User: The target is a response regulator receiver protein from Natrialbaceae: MSDPTYVGDILLIEDNPGDVRLTHEMFTEAGMYGTHYVANDGDDAVDFLHRRGDYGDAPRPNLILLDWYFPNTSGRTVLQAIKRDASLQHIPVVVLTGVLSEFHDLQSEQPGADAYVLKPIEPADLRRIVDEFSLGQELV

The starting nanobody, numbered sequentially along its chain: QVQLVESGGGLVQPGGRLRLSCAASGFTFSVYVMQWYRQSPGTERELVAAIFSFNGKADYGDSVKGRFTISRDNAKTTVYLEMNSLKPEDTATYYCSATRRDEQYWGRGTQVTVSS

The two are predicted to dock like this:
Amino acid sequence: MSDPTYVGDILLIEDNPGDVRLTHEMFTEAGMYGTHYVANDGDDAVDFLHRRGDYGDAPRPNLILLDWYFPNTSGRTVLQAIKRDASLQHIPVVVLTGVLSEFHDLQSEQPGADAYVLKPIEPADLRRIVDEFSLGQELV
Amino acid sequence: QVQLVESGGGLVQPGGRLRLSCAASGFTFSVYVMQWYRQSPGTERELVAAIFSFNGKADYGDSVKGRFTISRDNAKTTVYLEMNSLKPEDTATYYCSATRRDEQYWGRGTQVTVSS
């Protein structure tokens, strides 16, 4: 139906394999393509963003999708690491949250995210995110 | 300049209903999470309801679930709070709020009083 849109390098910070697969499916359904990178916990995400360890050749992502909950590391720690770093703070961060209590906790955090989406993320959400942050390129 | 202007408050009897409106201007409405808070004298502000960026999905504080409904009209840059089955405990000043990143804006509030 719509022409495919290339959105560049996307970092998804999510520990649930089902949610990772669902998010990838939602990108496909939205007609949006790119290289998807997955970090399964906060320490892994920080290593990716700072190109540490096995991530020495990692790209700088165009968009970060951050699930607020991890079993081992809070989304708060990751969000602060991104937004307090001058080399990273310009990357759009969209927090994915499951309930209002999670959102209320997010509002007390400084600095906050660029947008907040209630899970499950849907193709329409992705289209709005790409449009708002000017991420898309039409494929030739 | 950012403005949030609440309206629709008033005096209502227990079991009654009210609809609050919050007209917004001066910012890109669709990316902001819109909220309603309330505060009674001597208490902290309580988050009542939020409607999230883009998709307009909503969530509610436990004390109002099933009774209150938040909605937004992005074309009119307005957020609403439909309040049903009102109780004396719902008496408060209701504030509209808009949140994105480190930005949080507040309206001046509208008074809701639930009393016989």
């Amino acid at each position: 139906m719509s022409d495919p849109t290339y959105v560049g390098d996307i970092l998804l910070i999510e520990d649930n394999p089902g949610d990772v697969r669902l998010t990838h499916e939602m990108f496909t359904e939205a007609g949006m393509y790119g290289t998807h990178y997955v970090a399964n916990d906060g320490d892994d995400a920080v290593d990716f963003l700072h190109r540490r360890g096995d991530y020495g050749d990692a790209p700088r992502p165009n968009l970060i999708l951050l699930d607020w909950y991890f079993p081992n590391t809070s989304g708060r720690t990751v969000l602060q690491a991104i937004k307090r770093d001058a080399s990273l703070q310009h990357i759009p961060v969209v927090v994915l949250t499951g309930v209002l209590s999670e959102f209320h906790d997010l509002q007390s955090e400084q600095p906050g995210a660029d947008a907040y989406v209630l899970k499950p993320i849907e193709p329409a959400d992705l289209r709005r995110i790409v449009d708002e942050f000017s991420l898309g390129q039409e494929l030739v | 300049q950012v403005q949030l202007v609440e309206s629709g408050g008033g005096l209502v009897q227990p079991g009654g209903r009210l609809r609050l409106s919050c007209a917004a201007s001066g910012f890109t409405f669709s990316v902001y999470v819109m909220q309603w808070y309330r505060q009674s004298p001597g208490t902290e502000r309580e988050l009542v309801a939020a409607i999230f960026s883009f998709n307009g999905k909503a969530d509610y504080g436990d004390s109002v679930k099933g009774r209150f409904t938040i909605s937004r009209d992005n074309a009119k840059t307005t957020v609403y709070l439909e309040m049903n089955s009102l109780k004396p405990e719902d008496t408060a000043t209701y504030y509209c709020s808009a949140t994105r990143r480190d930005e949080q804006y507040w309206g001046r509030g509208t008074q809701v009083t639930v009393s016989s």

All structures and outcomes here are computed predictions, not experimental measurements.

What does A58W do? The binder's Ala58, in CDR2, has no known contacts because the starting design lacks a reliable pose.

Model: The variant is a poorer predicted binder. It has no dependable placement either, so contacts cannot explain why.

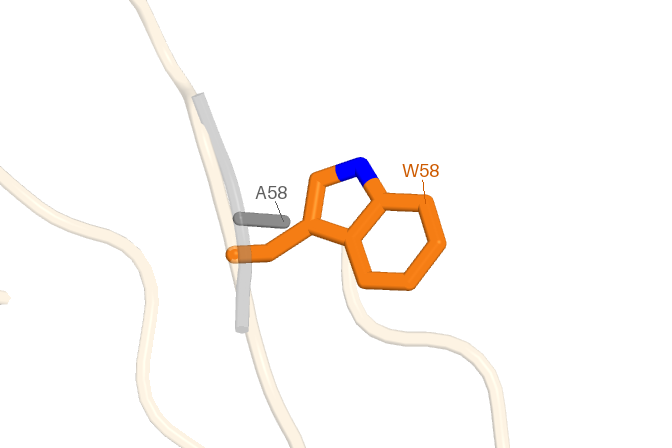
A58W, with no target residue near enough to draw; close-ups show old side chains gray, new ones orange and target residues blue. Dashes in these pictures mark polar contacts in a single prediction; a bond that most other predictions lack is treated as absent in the text.

User: And T99A, trimming CDR3's Thr99, whose contacts are equally unknown?

Model: It underperforms the start in silico. The pose stays uncertain, leaving the cause open.

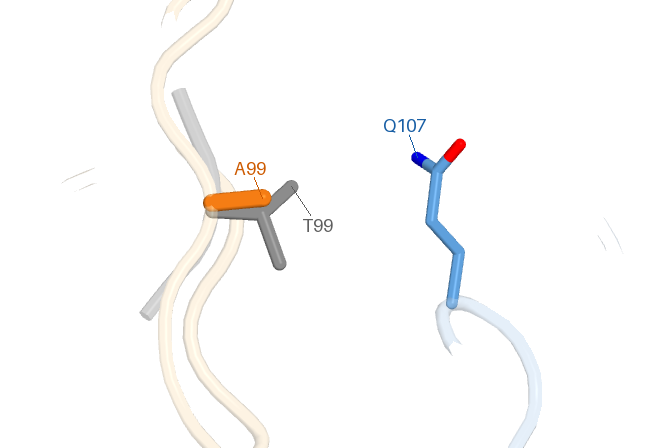
T99A beside target Gln107.

User: What about D59T/Q104H? Neither Asp59 in CDR2 nor Gln104 in CDR3 has established contacts.

Model: This is a predicted gain and becomes the best design so far. A defined pose appears: binder Thr59 packs against target Leu100 and Leu118 and hydrogen-bonds to Leu100's backbone, while binder His104 meets target Gln107. Shedding a charge beside leucines may help, but neither edit is tested alone.

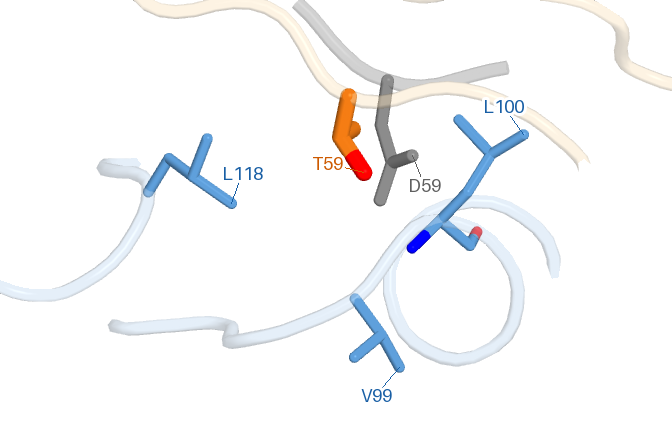
D59T among target Val99, Leu100 and Leu118.

User: Binder Thr99 now touches and hydrogen-bonds to target Gln107. How does T99I fare?

Model: Predicted binding is stronger, and the edit is kept. Ile99 rests against target Phe103 as well as Gln107. The added nonpolar contact seems to outweigh what disappears: Gln107's hydrogen bonds with binder residues 99 and Tyr37, and its contact with binder His104.

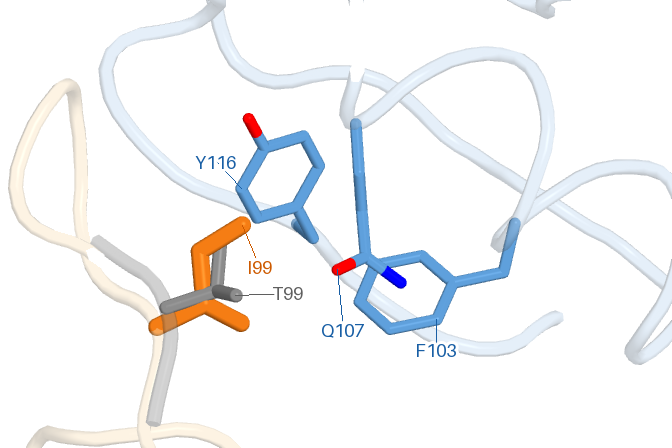
T99I with target Phe103, Gln107 and Tyr116.

User: CDR2's Phe54 lies against target Arg128. What happens with F54D?

Model: A large predicted loss follows, so Phe54 stays. The variant has no reliable pose. Although aspartate could pair with arginine, it probably sacrifices the ring's packing and brings negative charge near target Asp125.

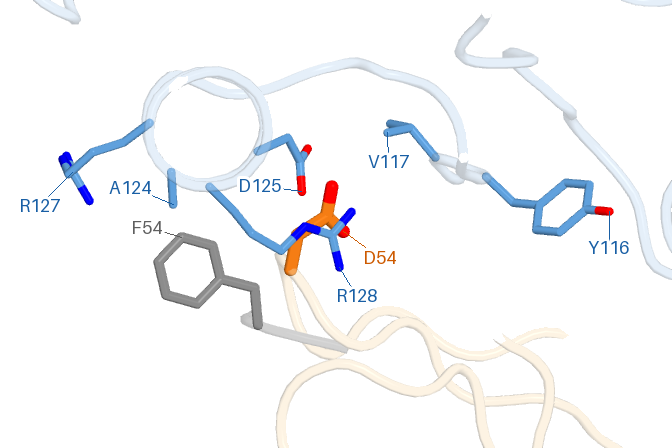
F54D laid onto the earlier design's pose, near target Ala124, Asp125 and Arg128.

User: Its neighbor Ser53 hydrogen-bonds to target Arg128. What does S53Y do?

Model: It is a far better predicted binder and becomes the best design so far. Tyr53 packs against target Tyr116 and Arg128 and hydrogen-bonds to Tyr116's backbone. Elsewhere, binder Val31 reaches target Glu132 and binder Tyr37 trades its hydrogen bond from target His104 to Gln107, while some packing by binder Gln35 and Phe52 is lost. Tyrosine likely suits this site by combining a broad ring with a far-reaching hydroxyl.

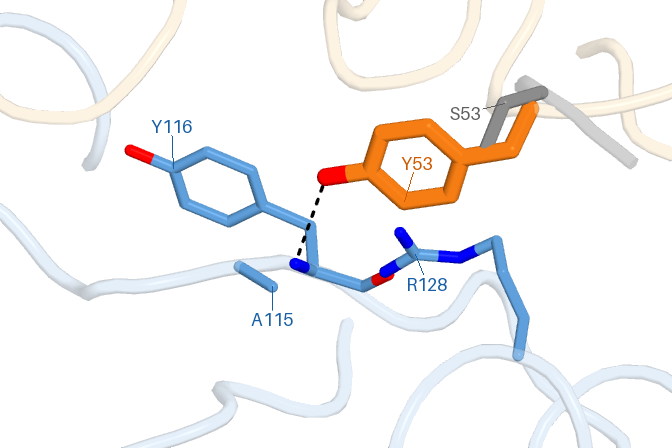
S53Y with target Ala115, Tyr116 and Arg128.

User: What about Y53F/K57R? Binder Tyr53 holds target Tyr116 and Arg128. CDR2's Lys57 forms salt bridges with target Glu122 and Asp125 and hydrogen-bonds to the backbone of Leu118 and Pro120.

Model: Predicted binding is much weaker, so both edits are dropped. Phe53 retains Arg128 but loses Tyr116. Arg57 keeps the backbone bonds and Glu122 but loses Asp125, and binder Arg101's salt bridge with target Asp114 also goes. The missing hydroxyl may matter, though either edit could be responsible.

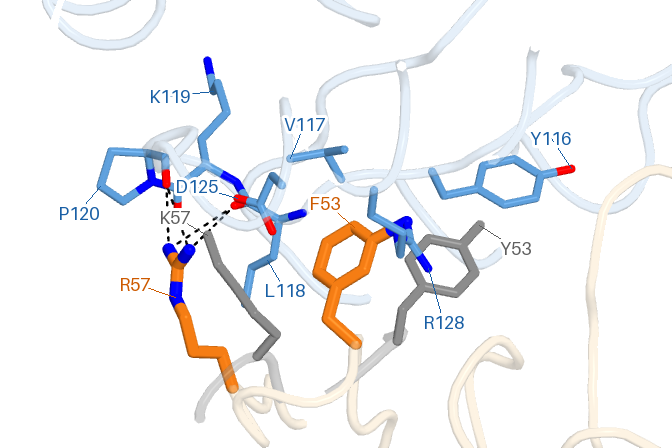
Y53F/K57R with target Tyr116, Leu118, Pro120, Asp125 and Arg128.

User: And A50I/Y53R? CDR2's Ala50 touches target Phe103, and Tyr53 has its Tyr116 and Arg128 contacts.

Model: This variant falls far below the best design so far in silico. Ile50 adds contact with target Leu100, but binder Thr59 loses its backbone bond there. Arg53 forms a salt bridge with target Glu132 in place of tyrosine's contacts. Crowding at 50, lost ring packing at 53, or both could explain it.

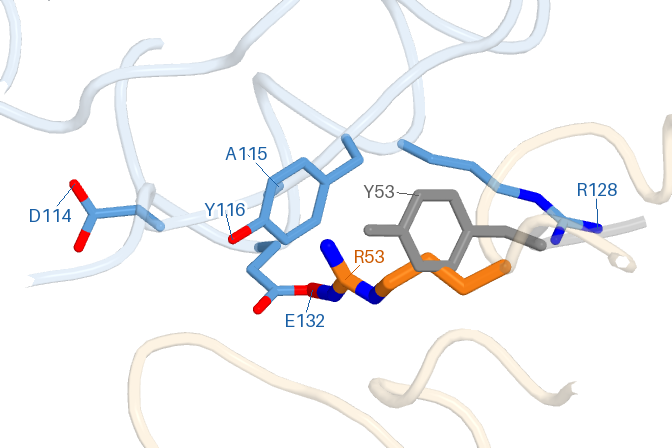
Y53R with target Tyr116, Arg128 and Glu132.

User: CDR1's Val31 sits against target Glu132. Does V31I change anything?

Model: Predicted binding is about the same, and Val31 stays. Ile31 touches the same glutamate, so the extra carbon apparently adds little.

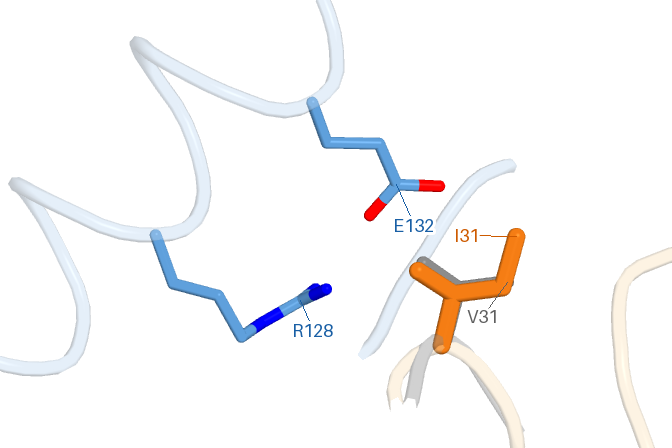
V31I near target Arg128 and Glu132.

User: How about Q35S/Y53Q? CDR1's Gln35 hydrogen-bonds to target Gln107, and this again replaces the tyrosine bound to Tyr116 and Arg128.

Model: The pair brings a large predicted loss. Ser35 only grazes target Phe103 and Gln107, and Gln53 scarcely reaches Tyr116. Both seem too short to maintain the earlier hydrogen bonds, but their effects cannot be separated.

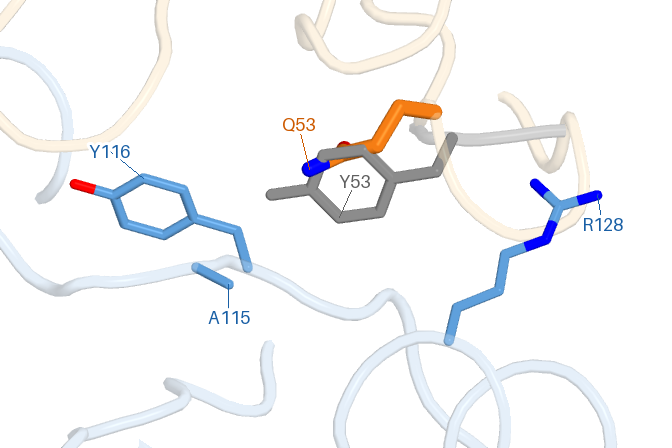
Y53Q beside target Ala115, Tyr116 and Arg128.

User: CDR1's Val33 packs against target Phe103. What does V33K do?

Model: It is a much poorer predicted binder, with no trustworthy pose. A long, charged side chain probably fits badly where compact valine meets an aromatic ring.

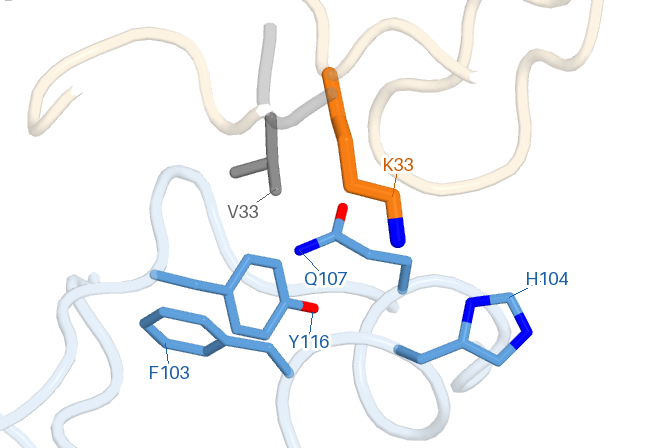
V33K among target Phe103, His104, Gln107 and Tyr116.

User: CDR2's Phe52 contacts target Thr97, Phe103, Tyr116 and Leu118. And with F52M?

Model: The variant underperforms badly in silico. The binder adopts a different pose, in which Met52 merely brushes target Gln89 and His90. Flexible methionine apparently cannot replace a rigid ring anchoring this largely hydrophobic patch.

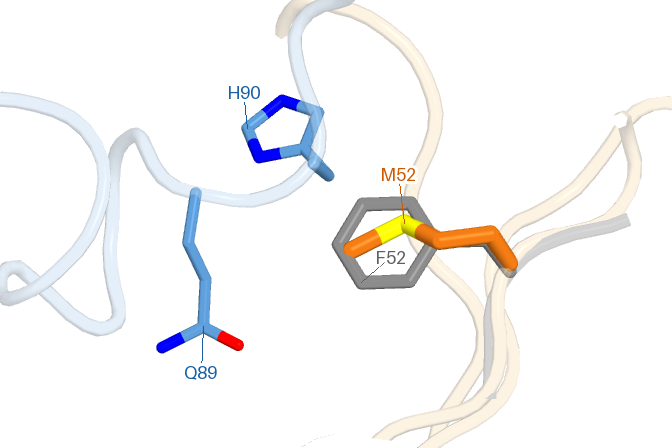
F52M near target Gln89 and His90, with the old binder laid onto the new pose.

User: What about A50Y, at the binder alanine touching target Phe103?

Model: Predicted binding drops sharply. No dependable pose remains, plausibly because tyrosine overfills the space.

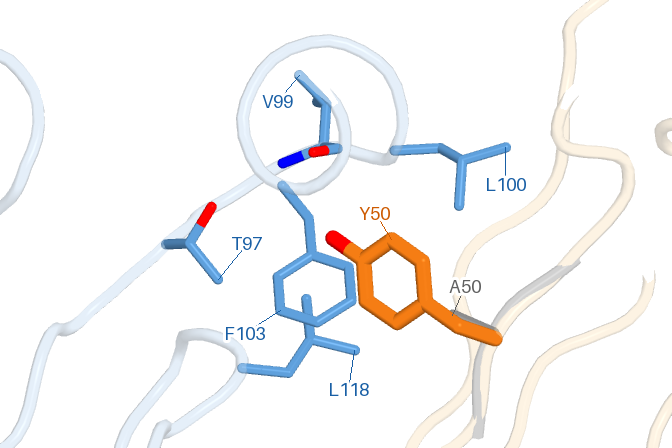
A50Y laid onto the earlier design's pose, near target Leu100, Phe103 and Leu118.

User: And A50L, at that same contact with Phe103?

Model: That is also a large predicted loss. Leu50 touches target Leu100 and Phe103, but binder Thr59 loses its bond to Leu100's backbone, as it does with Ile50. All the larger residues tried here appear in poorer variants, suggesting that extra bulk disturbs a close fit despite adding contacts.

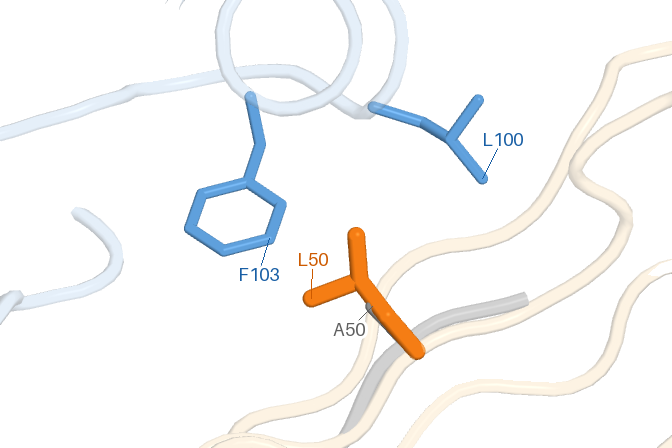
A50L against target Leu100 and Phe103.

User: What does Y53M do on its own to the binder's hold on target Tyr116 and Arg128?

Model: Predicted binding is far weaker. Met53 makes no lasting target contact. This isolates the position and suggests that nonpolar bulk alone cannot replace tyrosine's ring and hydroxyl.

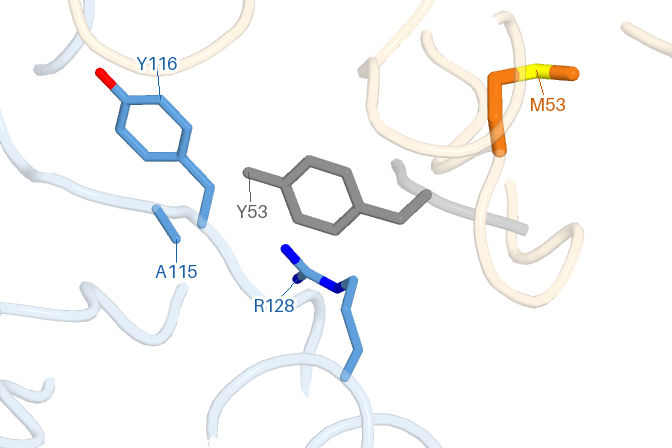
Y53M with target Ala115, Tyr116 and Arg128.

User: And V33G, removing the binder side chain that rests on target Phe103?

Model: It is a far poorer predicted binder, without a reliable pose. Glycine likely leaves a gap and may loosen the backbone. Together with the lysine result, this points to a compact hydrophobic residue here.

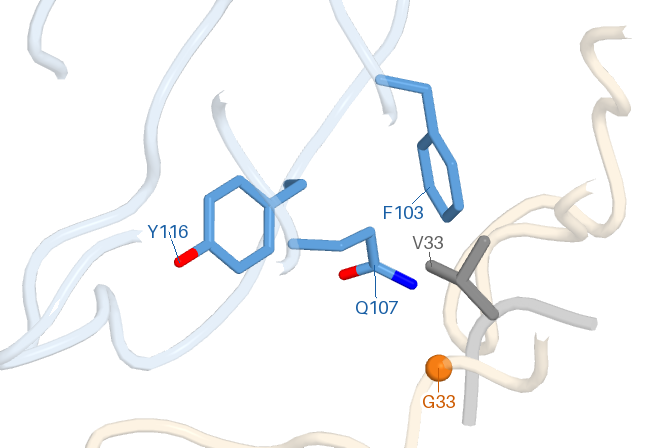
V33G near target Phe103, Gln107 and Tyr116.

User: Which design is best overall?

Model: The one carrying S53Y/D59T/T99I/Q104H, a far better predicted binder than the start, with a confidently modelled interface: QVQLVESGGGLVQPGGRLRLSCAASGFTFSVYVMQWYRQSPGTERELVAAIFYFNGKATYGDSVKGRFTISRDNAKTTVYLEMNSLKPEDTATYYCSAIRRDEHYWGRGTQVTVSS

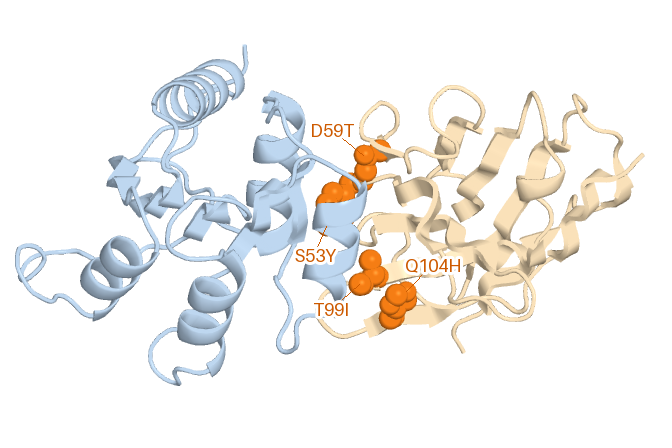
The whole final complex, target pale blue and binder pale orange, with side chains that differ from the start as orange spheres.

User: What does this target want from a binder?

Model: The predictions favor closely fitted nonpolar packing around target Leu100, Phe103, Tyr116 and Leu118, mainly from CDR2. On the binder, that means aromatic Phe52, small Ala50 and compact Val33, with Ile99 alongside on target Gln107. Position 53 favors tyrosine, which packs and bonds to target Tyr116's backbone, while Phe54 covers target Ala124 and Asp125.

Polar contacts surround this core, though their individual worth is untested. Binder Thr59 bonds to target Leu100's backbone, and binder Gln35 and Tyr37 to target Gln107. Binder Lys57 pairs with target Glu122 and Asp125, while binder Arg100 and Arg101 pair with target Glu132 and Asp114, respectively.

Binder position 31 tolerates valine or isoleucine. The predictions disfavor bulk at 50, lysine or glycine at 33, and giving up the rings at 52, 53 or 54.